Designing an antibody Fv against a barstar domain-containing protein

The target is a barstar (barnase inhibitor) domain-containing protein from Actinomycetes.

Target sequence: MTTTYTVDGRRVVDRDSFYAELGRAVNGPGGYFGGNLDALVDCLRGGFGTPEDEPFDFRITHADDVRTALGPKLYAEVVDVFATSGVPLQTA

Starting antibody, numbered sequentially along each chain: VH: EVQLVESGGGLVKPGGSLRLSCAASGFEIEYQAMHWVRQTPEKRLEWVATIRVVRSQTYFPDSVKGRFTISRDNAKNSLYLQMNSLRAEDTAVYYCARDIPGVNIVLGQAMDVWGQGTTVTVSS VL: DIVMTQTPLSLSVTPGQPASISCKSSQRLVNRNGNTYLNWYLQKPGQSPQLLIYYISNRFSGVPDRFSGSGSGTDFTLKISRVEAEDVGVYYCMQVLNNIITFGGGTKVEIK

The two are predicted to dock like this:
């Protein structure tokens, strides 16, 4: 069974709320899953709430809202971090 | 309509250099990872270079590492492959390709748009 | 280095009949996060390659549902449930592991 972590783009209005929503998706309300790109890379390597021996992926819903909230450059960098970390990311 | 158009191919002697260009339209090359893939006369596909978005990090197979470099010019919306110390085995059709974008699909590293290719022939 | 071996090298299929193409890797294609990036491309005669399947089993936009992908570990399969004339060409698998990309040698599919 593949775990999918869902980021609700409607809850994302800026950079801080994006990382808050990542933390909620993986570790529940108030949870942590990065606060910047370098921290996100570290979190995706494991040990911060994702499964150790099973595949997982992420999904961003309302991705246009997230792109607007982050701006096109940071959004593209986030997507690239998932790709190079070997963690699939679906956007909708 | 997303398009990639390669150019700059030609006949080159062994040891020579050649620079390939790839003009992108319909998307901004700055925000997408990009690849070069070549197809040999035997019809084998060989990956030769990637440039990522984050820090423009580059990756190459051992067969071309140190001889090829990849770069882009965001203002011209263009991707480049600089090929030095060319060898007969570098003879191929060279394609540029876009890494699959993260909209409405499951992201994995895949190449969703390819150009039509430009031919490089390395011979004496 | 990872080697991707495709079988058969060529396949001649009567229209409407199924086809199956195997792609086998020299080592497991599971990255440190437990995910496998295995893709399939079709190159029709005179054309550039086009994406069919990504992440083992996801059909790319516009790809008919007669195409399906499966597999895990070292063994992967592309199936065409009913081959049509437009499916003629060379099929390639592609893997990504640790940002290094390797293609299979190709499988030519013909009608007859």

All structures and binding outcomes here are computed predictions, and none comes from an experiment.

The first design, heavy-chain V106I/Q109Y with light-chain N99Q, is expected to be a far weaker binder than its parent, the best design so far. In the parent, Val106 rests against target Gln90, Gln109 packs against target Ala83 and hydrogen-bonds to its backbone, and Asn99 grazes target Thr84. The variant cannot be placed reliably on the target, so its contacts are unknown, and the parent stays.

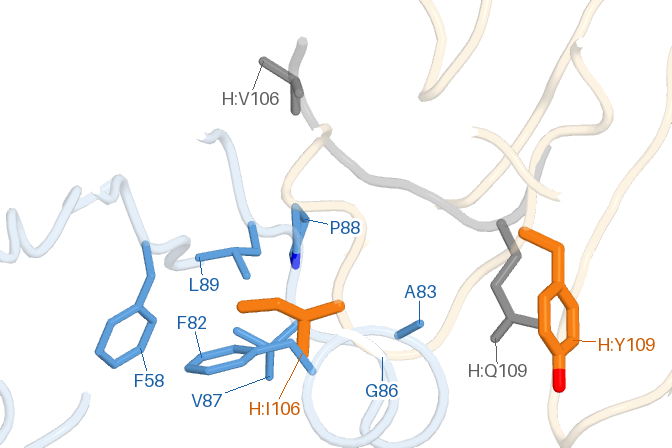
Heavy-chain V106I/Q109Y overlaid on the parent's pose near target Ala83 and Leu89, with old side chains gray, new ones orange and target residues blue. The close-ups each come from a single predicted structure, whose polar contacts are dashed; only those that persist from model to model count as bonds in the text.

Heavy-chain V53K with light-chain R32Y/N35A is predicted to bind much more weakly, with no dependable pose. Val53 lies against Ala76, Glu77 and Asp80 of a target helix, Arg32 against target Arg45, and Asn35 bonds to the backbone of target Gly86. Lysine complements the helix's charge but may fit it poorly, and alanine has no side-chain hydrogen bond to offer.

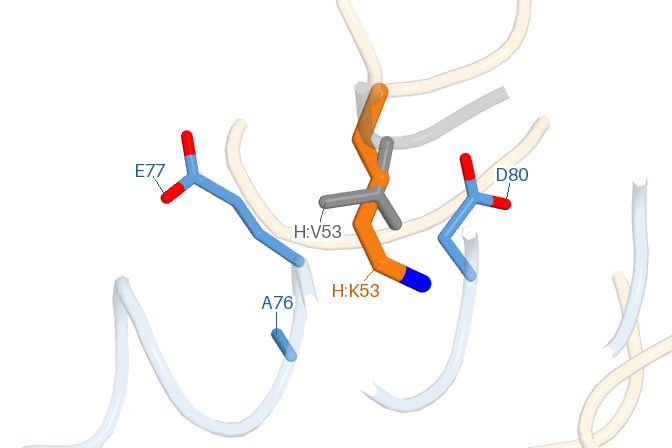
Heavy-chain V53K beside target Ala76, Glu77 and Asp80.

With heavy-chain L107G/Q109Y, a far weaker binder is again expected. Leu107 normally meets target Leu89 through packing and a backbone hydrogen bond, and glycine removes its side chain. The new pose is uncertain, although the recurrence of Q109Y casts suspicion on a bulky ring beside target Ala83.

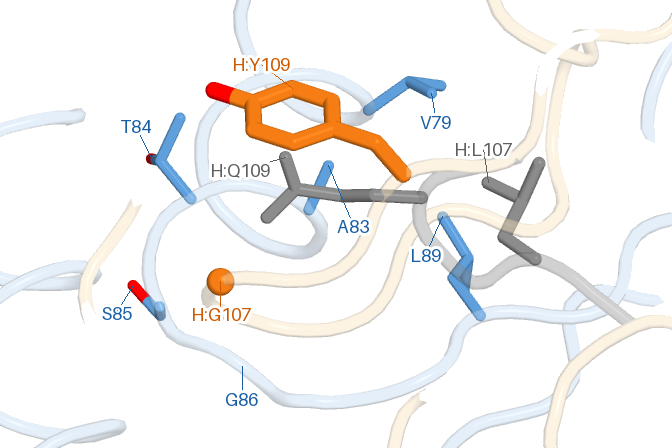
Heavy-chain L107G/Q109Y overlaid on the parent's pose near target Ala83 and Leu89.

Heavy-chain Y31D/N104D sharply weakens predicted binding. The parent's Tyr31 covers target Pro72, Lys73 and Ala76, while Asn104 pairs its backbone with that of target Thr91. Losing a ring and adding negative charge against an acidic target could both hurt, but no reliable structure emerges to show it.

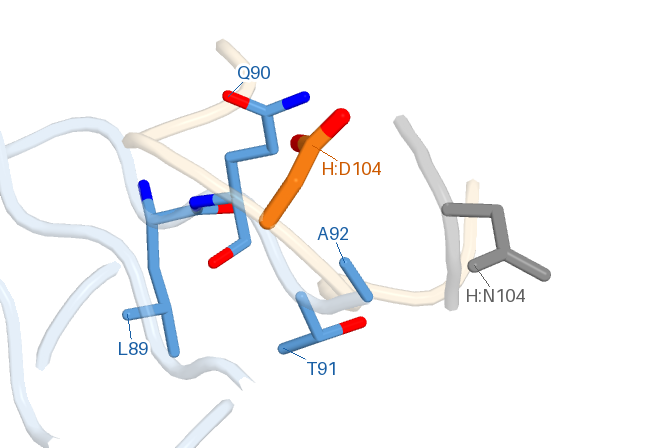
Heavy-chain N104D overlaid on the parent's pose near target Gln90 and Thr91.

Combining heavy-chain I105Y with light-chain N35I is expected to give a much weaker binder, whose placement is also unresolved. Ile105 only skims the target strand from Leu89 to Thr91. Asn35 has more to lose, since it contacts target Pro88 and bonds to Gly86, and isoleucine lacks its amide.

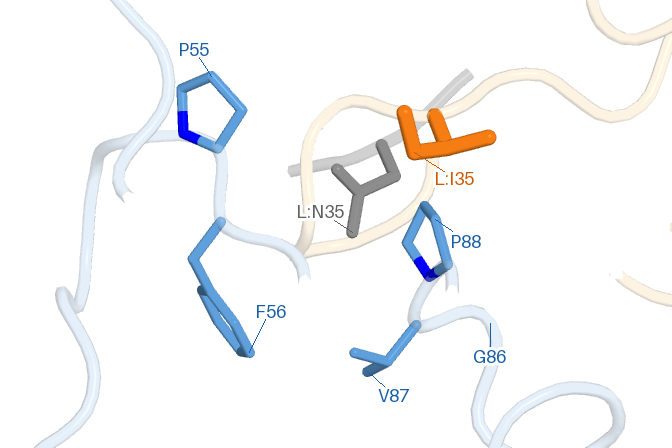
Light-chain N35I near target Gly86 and Pro88.

Heavy-chain I105Y/L107F with light-chain G34D is expected to bind about as well as the parent and is not retained. Tyr105 gains a backbone hydrogen bond to target Thr91, Phe107 trades target Leu89 for Pro88, and Asp34 settles against target Pro55. Heavy-chain Asn104 loses its backbone pairing, however, and light-chain Asn33 releases target Ser85 and Val87. Because I105Y is tolerated here, N35I seems the likelier cause of the preceding decline.

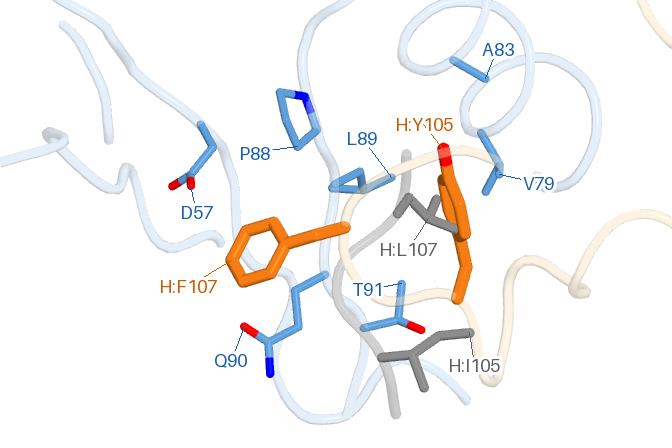
Heavy-chain I105Y/L107F along target Pro88 to Thr91.

For heavy-chain I105D/Q109I, the prediction is far weaker binding without a trustworthy pose. Aspartate puts charge beside the target strand, and isoleucine removes the amide that bonds to target Ala83. This adds indirect evidence that Gln109 matters.

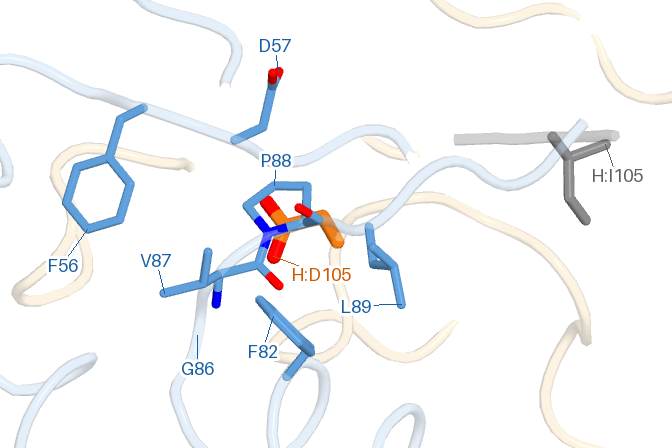
Heavy-chain I105D overlaid on the parent's pose, with target Asp57, Pro88 and Leu89.

Heavy-chain R52G/V106I with light-chain Y55N is expected to be a far weaker binder. Gly52 gives up arginine's salt bridge to target Asp80 and its packing against Asp80 and Thr84, while Asn55 loses the tyrosine's contact with target Pro88. Ile106 still meets target Gln90, so the shortened side chains are the more plausible causes.

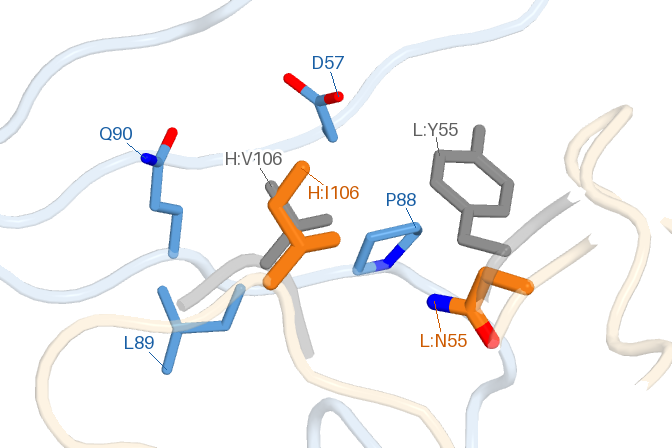
Heavy-chain V106I and light-chain Y55N near target Pro88 and Gln90.

Heavy-chain R52V/R55Y leaves expected binding essentially unchanged, so the starting antibody remains the parent. The salt bridges to target Asp80 and Asp38 disappear, but Val52 still packs against target Asp80 and Thr84, and light-chain Asn99 gains a bond to the Thr84 backbone. At heavy-chain position 52, covering the helix may matter more than charge.

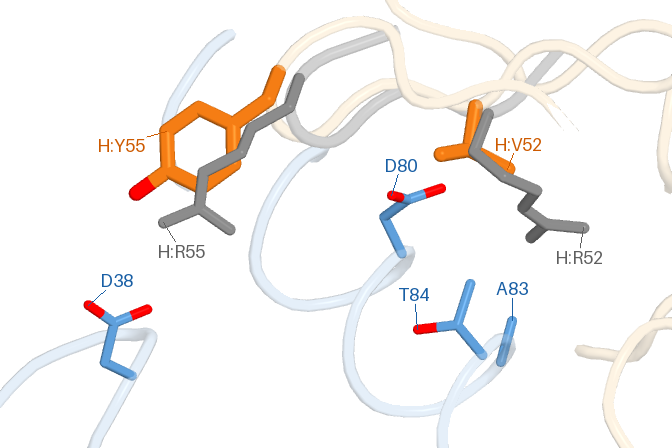
Heavy-chain R52V/R55Y with target Asp38, Asp80 and Thr84.

Heavy-chain G102P with light-chain Y37F is expected to be a stronger binder and becomes the parent. Pro102 exchanges glycine's backbone hydrogen bond to target Thr91 for nonpolar contact with Val79, and it may stiffen the CDR-H3 loop. Phe37 stays against target Gly86 without the tyrosine's hydrogen bonds. Light-chain Asn99 now engages target Thr84, while light-chain Asn33 and Asn35 lose bonds to the target backbone. Neither substitution can be credited alone.

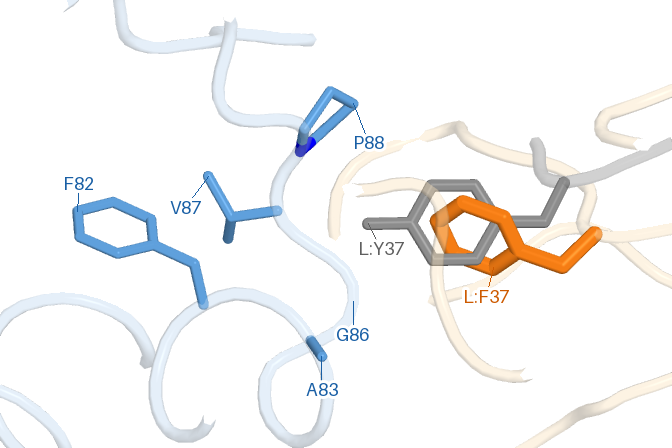
Light-chain Y37F beside target Gly86 and Val87.

From this parent, heavy-chain V53A with light-chain N99D greatly weakens predicted binding. Alanine appears too short to cover target Ala76, Glu77 and Asp80, and neighboring heavy-chain Val54 also loses its hold on Asp80. Asp99 loses the bond to the backbone of target Thr84, plausibly because a carboxylate cannot donate a hydrogen bond as an amide can.

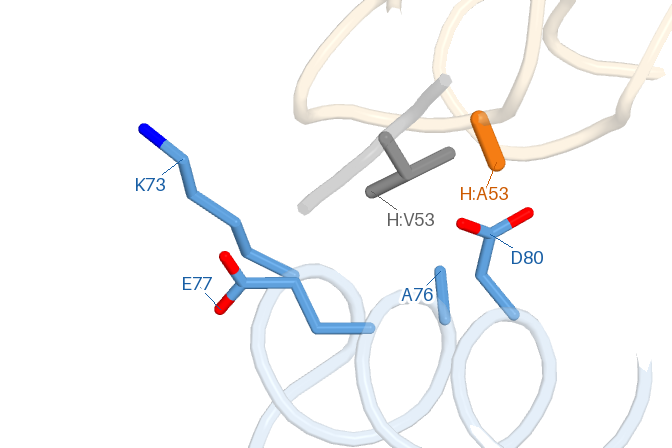
Heavy-chain V53A facing target Ala76, Glu77 and Asp80.

Heavy-chain I105W with light-chain F37G/N99T is expected to be a weaker binder. Trp105 extends its reach from target Gln90 to Asp57 and Pro88, but Gly37 and Thr99 no longer hold target Gly86 and Thr84. The added surface apparently fails to make up for those losses.

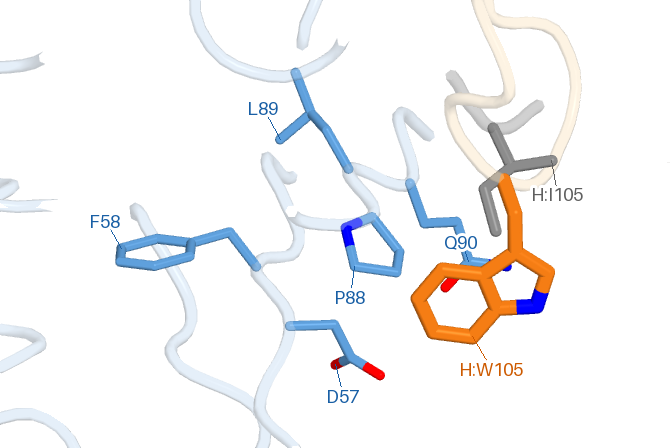
Heavy-chain I105W near target Asp57, Pro88 and Gln90.

With heavy-chain R55S/N104Y/L107V, a stronger binder is expected, and all three substitutions carry forward. Val107 packs against target Leu89, whereas the parent's leucine no longer has a steady contact, and light-chain Asn35 recovers its bond to target Gly86. These gains may outweigh the loss of the salt bridge from Arg55 to target Asp38 and of Asn104's backbone pairing with target Thr91.

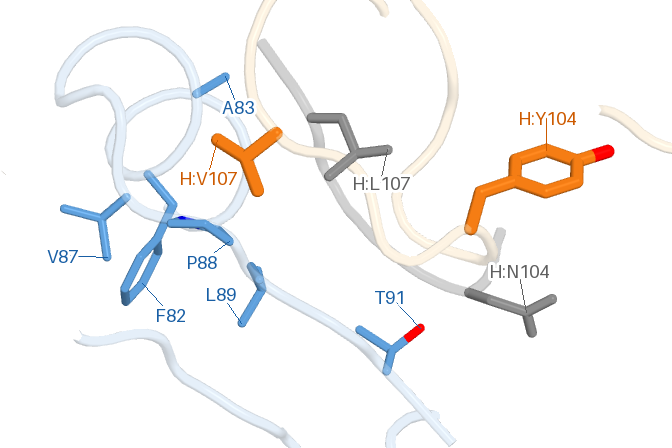
Heavy-chain N104Y/L107V near target Leu89 and Thr91.

Heavy-chain I105D/V107G with light-chain F37Y is predicted to bind more weakly than this new parent. Asp105 loosens the contact with target Gln90, and Gly107 replaces packing against target Leu89 with a backbone bond. Tyr37 bonds to the backbone of target Val87 but leaves Pro88. The new hydrogen bonds seem a poor exchange for nonpolar packing.

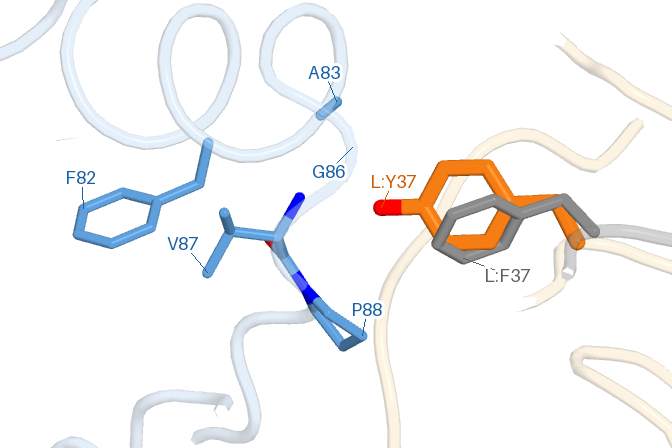
Light-chain F37Y beside target Gly86, Val87 and Pro88.

Pairing heavy-chain R52N with light-chain N35M is expected to yield a far weaker binder. Asn52 still touches target Asp80 but loses the salt bridge and, unlike the earlier valine, the Thr84 contact. Met35 lies against target Pro55 and Pro88 without the bond to Gly86. CDR-H3 contacts also shift, so the cause may be shared.

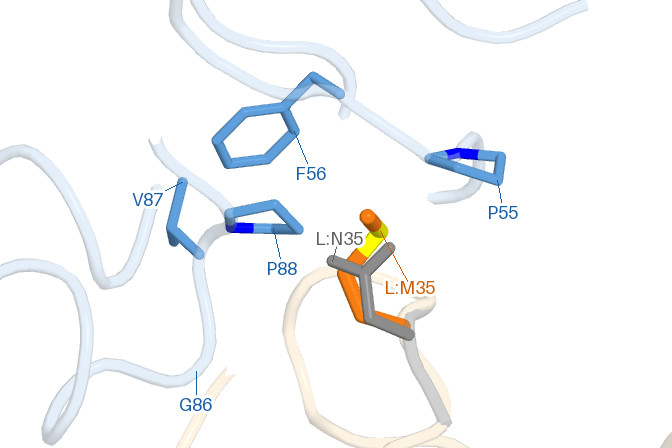
Light-chain N35M with target Pro55, Gly86 and Pro88.

Heavy-chain Y104N/V106L is expected to be a stronger binder and takes over as parent. The restored Asn104 pairs with the backbone of target Thr91 again and adds a backbone bond to Gln90. Where valine only brushed target Leu89, Leu106 spreads across target Asp57, Pro88, Leu89 and Gln90. Heavy-chain Pro102 gains packing against Leu89 as Val107 loses it. Backbone pairing and a longer aliphatic side chain both plausibly suit this exposed strand.

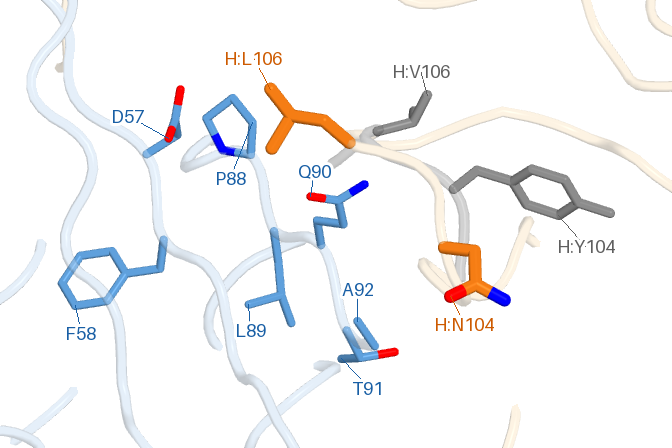
Heavy-chain Y104N/V106L near target Asp57 and Pro88 to Thr91, with the previous binder overlaid on the new pose.

Heavy-chain P102Q with light-chain N33Y brings a large drop in predicted binding. Gln102 touches target Tyr75 in place of proline's contacts with Val79, Leu89 and Thr91, and heavy-chain Asn104 and Leu106 lose part of their grip. Tyr33 adds target Leu44 and Arg45 but forfeits the bond to the Ser85 backbone. The spread of losses suggests that proline helps organize its loop.

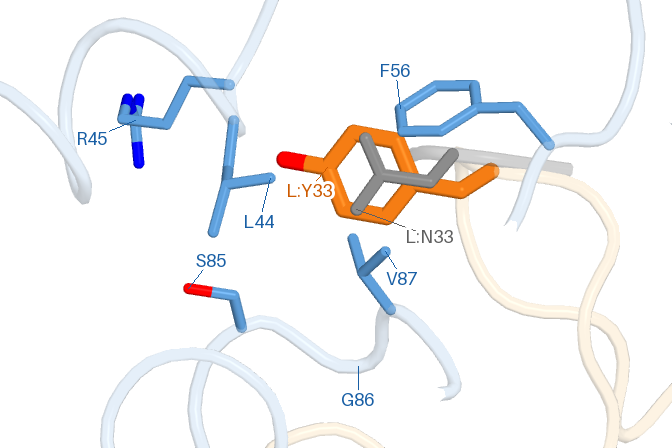
Light-chain N33Y near target Leu44, Arg45, Phe56 and Ser85.

Heavy-chain V54T with light-chain N35Y/N99Q is expected to be a much weaker binder. Thr54 loses valine's hold on target Asp80 and scarcely reaches Glu77, and Gln99 touches target Thr84 without bonding to it. Tyr35 gains contacts from target Pro55 to Asp57, but light-chain Tyr55 comes off target Pro88. Local gains apparently cannot offset these losses.

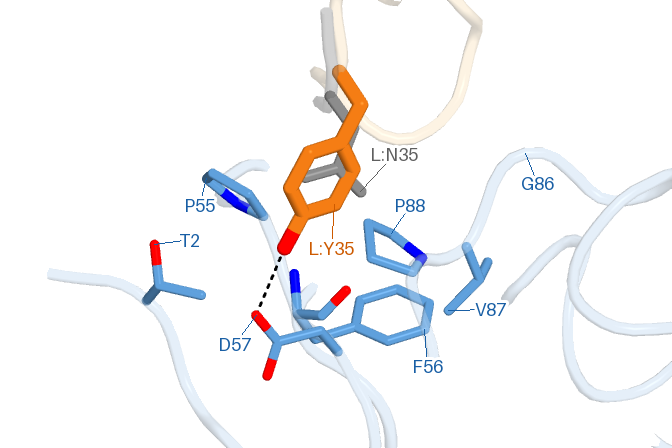
Light-chain N35Y near target Pro55, Phe56, Asp57 and Pro88.

The best design overall is the one produced by heavy-chain Y104N/V106L. It differs from the start by heavy-chain R55S/G102P/V106L/L107V and light-chain Y37F, and it is expected to be a far stronger binder, with a confidently modelled interface.

Final sequence: VH: EVQLVESGGGLVKPGGSLRLSCAASGFEIEYQAMHWVRQTPEKRLEWVATIRVVSSQTYFPDSVKGRFTISRDNAKNSLYLQMNSLRAEDTAVYYCARDIPPVNILVGQAMDVWGQGTTVTVSS VL: DIVMTQTPLSLSVTPGQPASISCKSSQRLVNRNGNTFLNWYLQKPGQSPQLLIYYISNRFSGVPDRFSGSGSGTDFTLKISRVEAEDVGVYYCMQVLNNIITFGGGTKVEIK

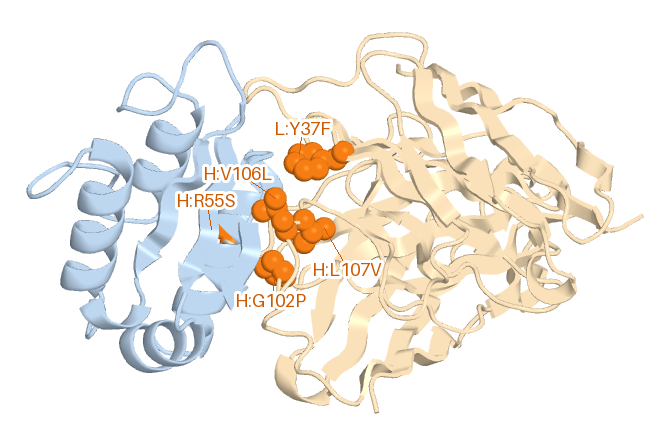
The final complex, with the target pale blue, the binder pale orange and side chains that differ from the start as orange spheres.

Along the target's Leu89 to Thr91 strand, the predictions favor backbone hydrogen bonds combined with aliphatic packing, supplied by heavy-chain Pro102, Asn104, Leu106 and Val107. On the target helix, they favor aromatic heavy-chain Tyr31, compact nonpolar Val53 and Val54, the Gln109 amide, and a side chain at 52 that reaches both target Asp80 and Thr84. The salt bridge from heavy-chain position 55 appears dispensable.

Around target Thr84 to Pro88 and nearby Phe56, the predictions favor short amides that bond to exposed backbone, namely light-chain Asn31, Asn33, Asn35 and Asn99, together with the rings of light-chain Phe37 and Tyr55. They disfavor trimming packing residues to glycine or alanine, replacing Gln109 of the heavy chain or the tested light-chain amides, and placing aspartate in CDR-H3 beside the strand. Since every design changes several residues at once, each preference remains an inference.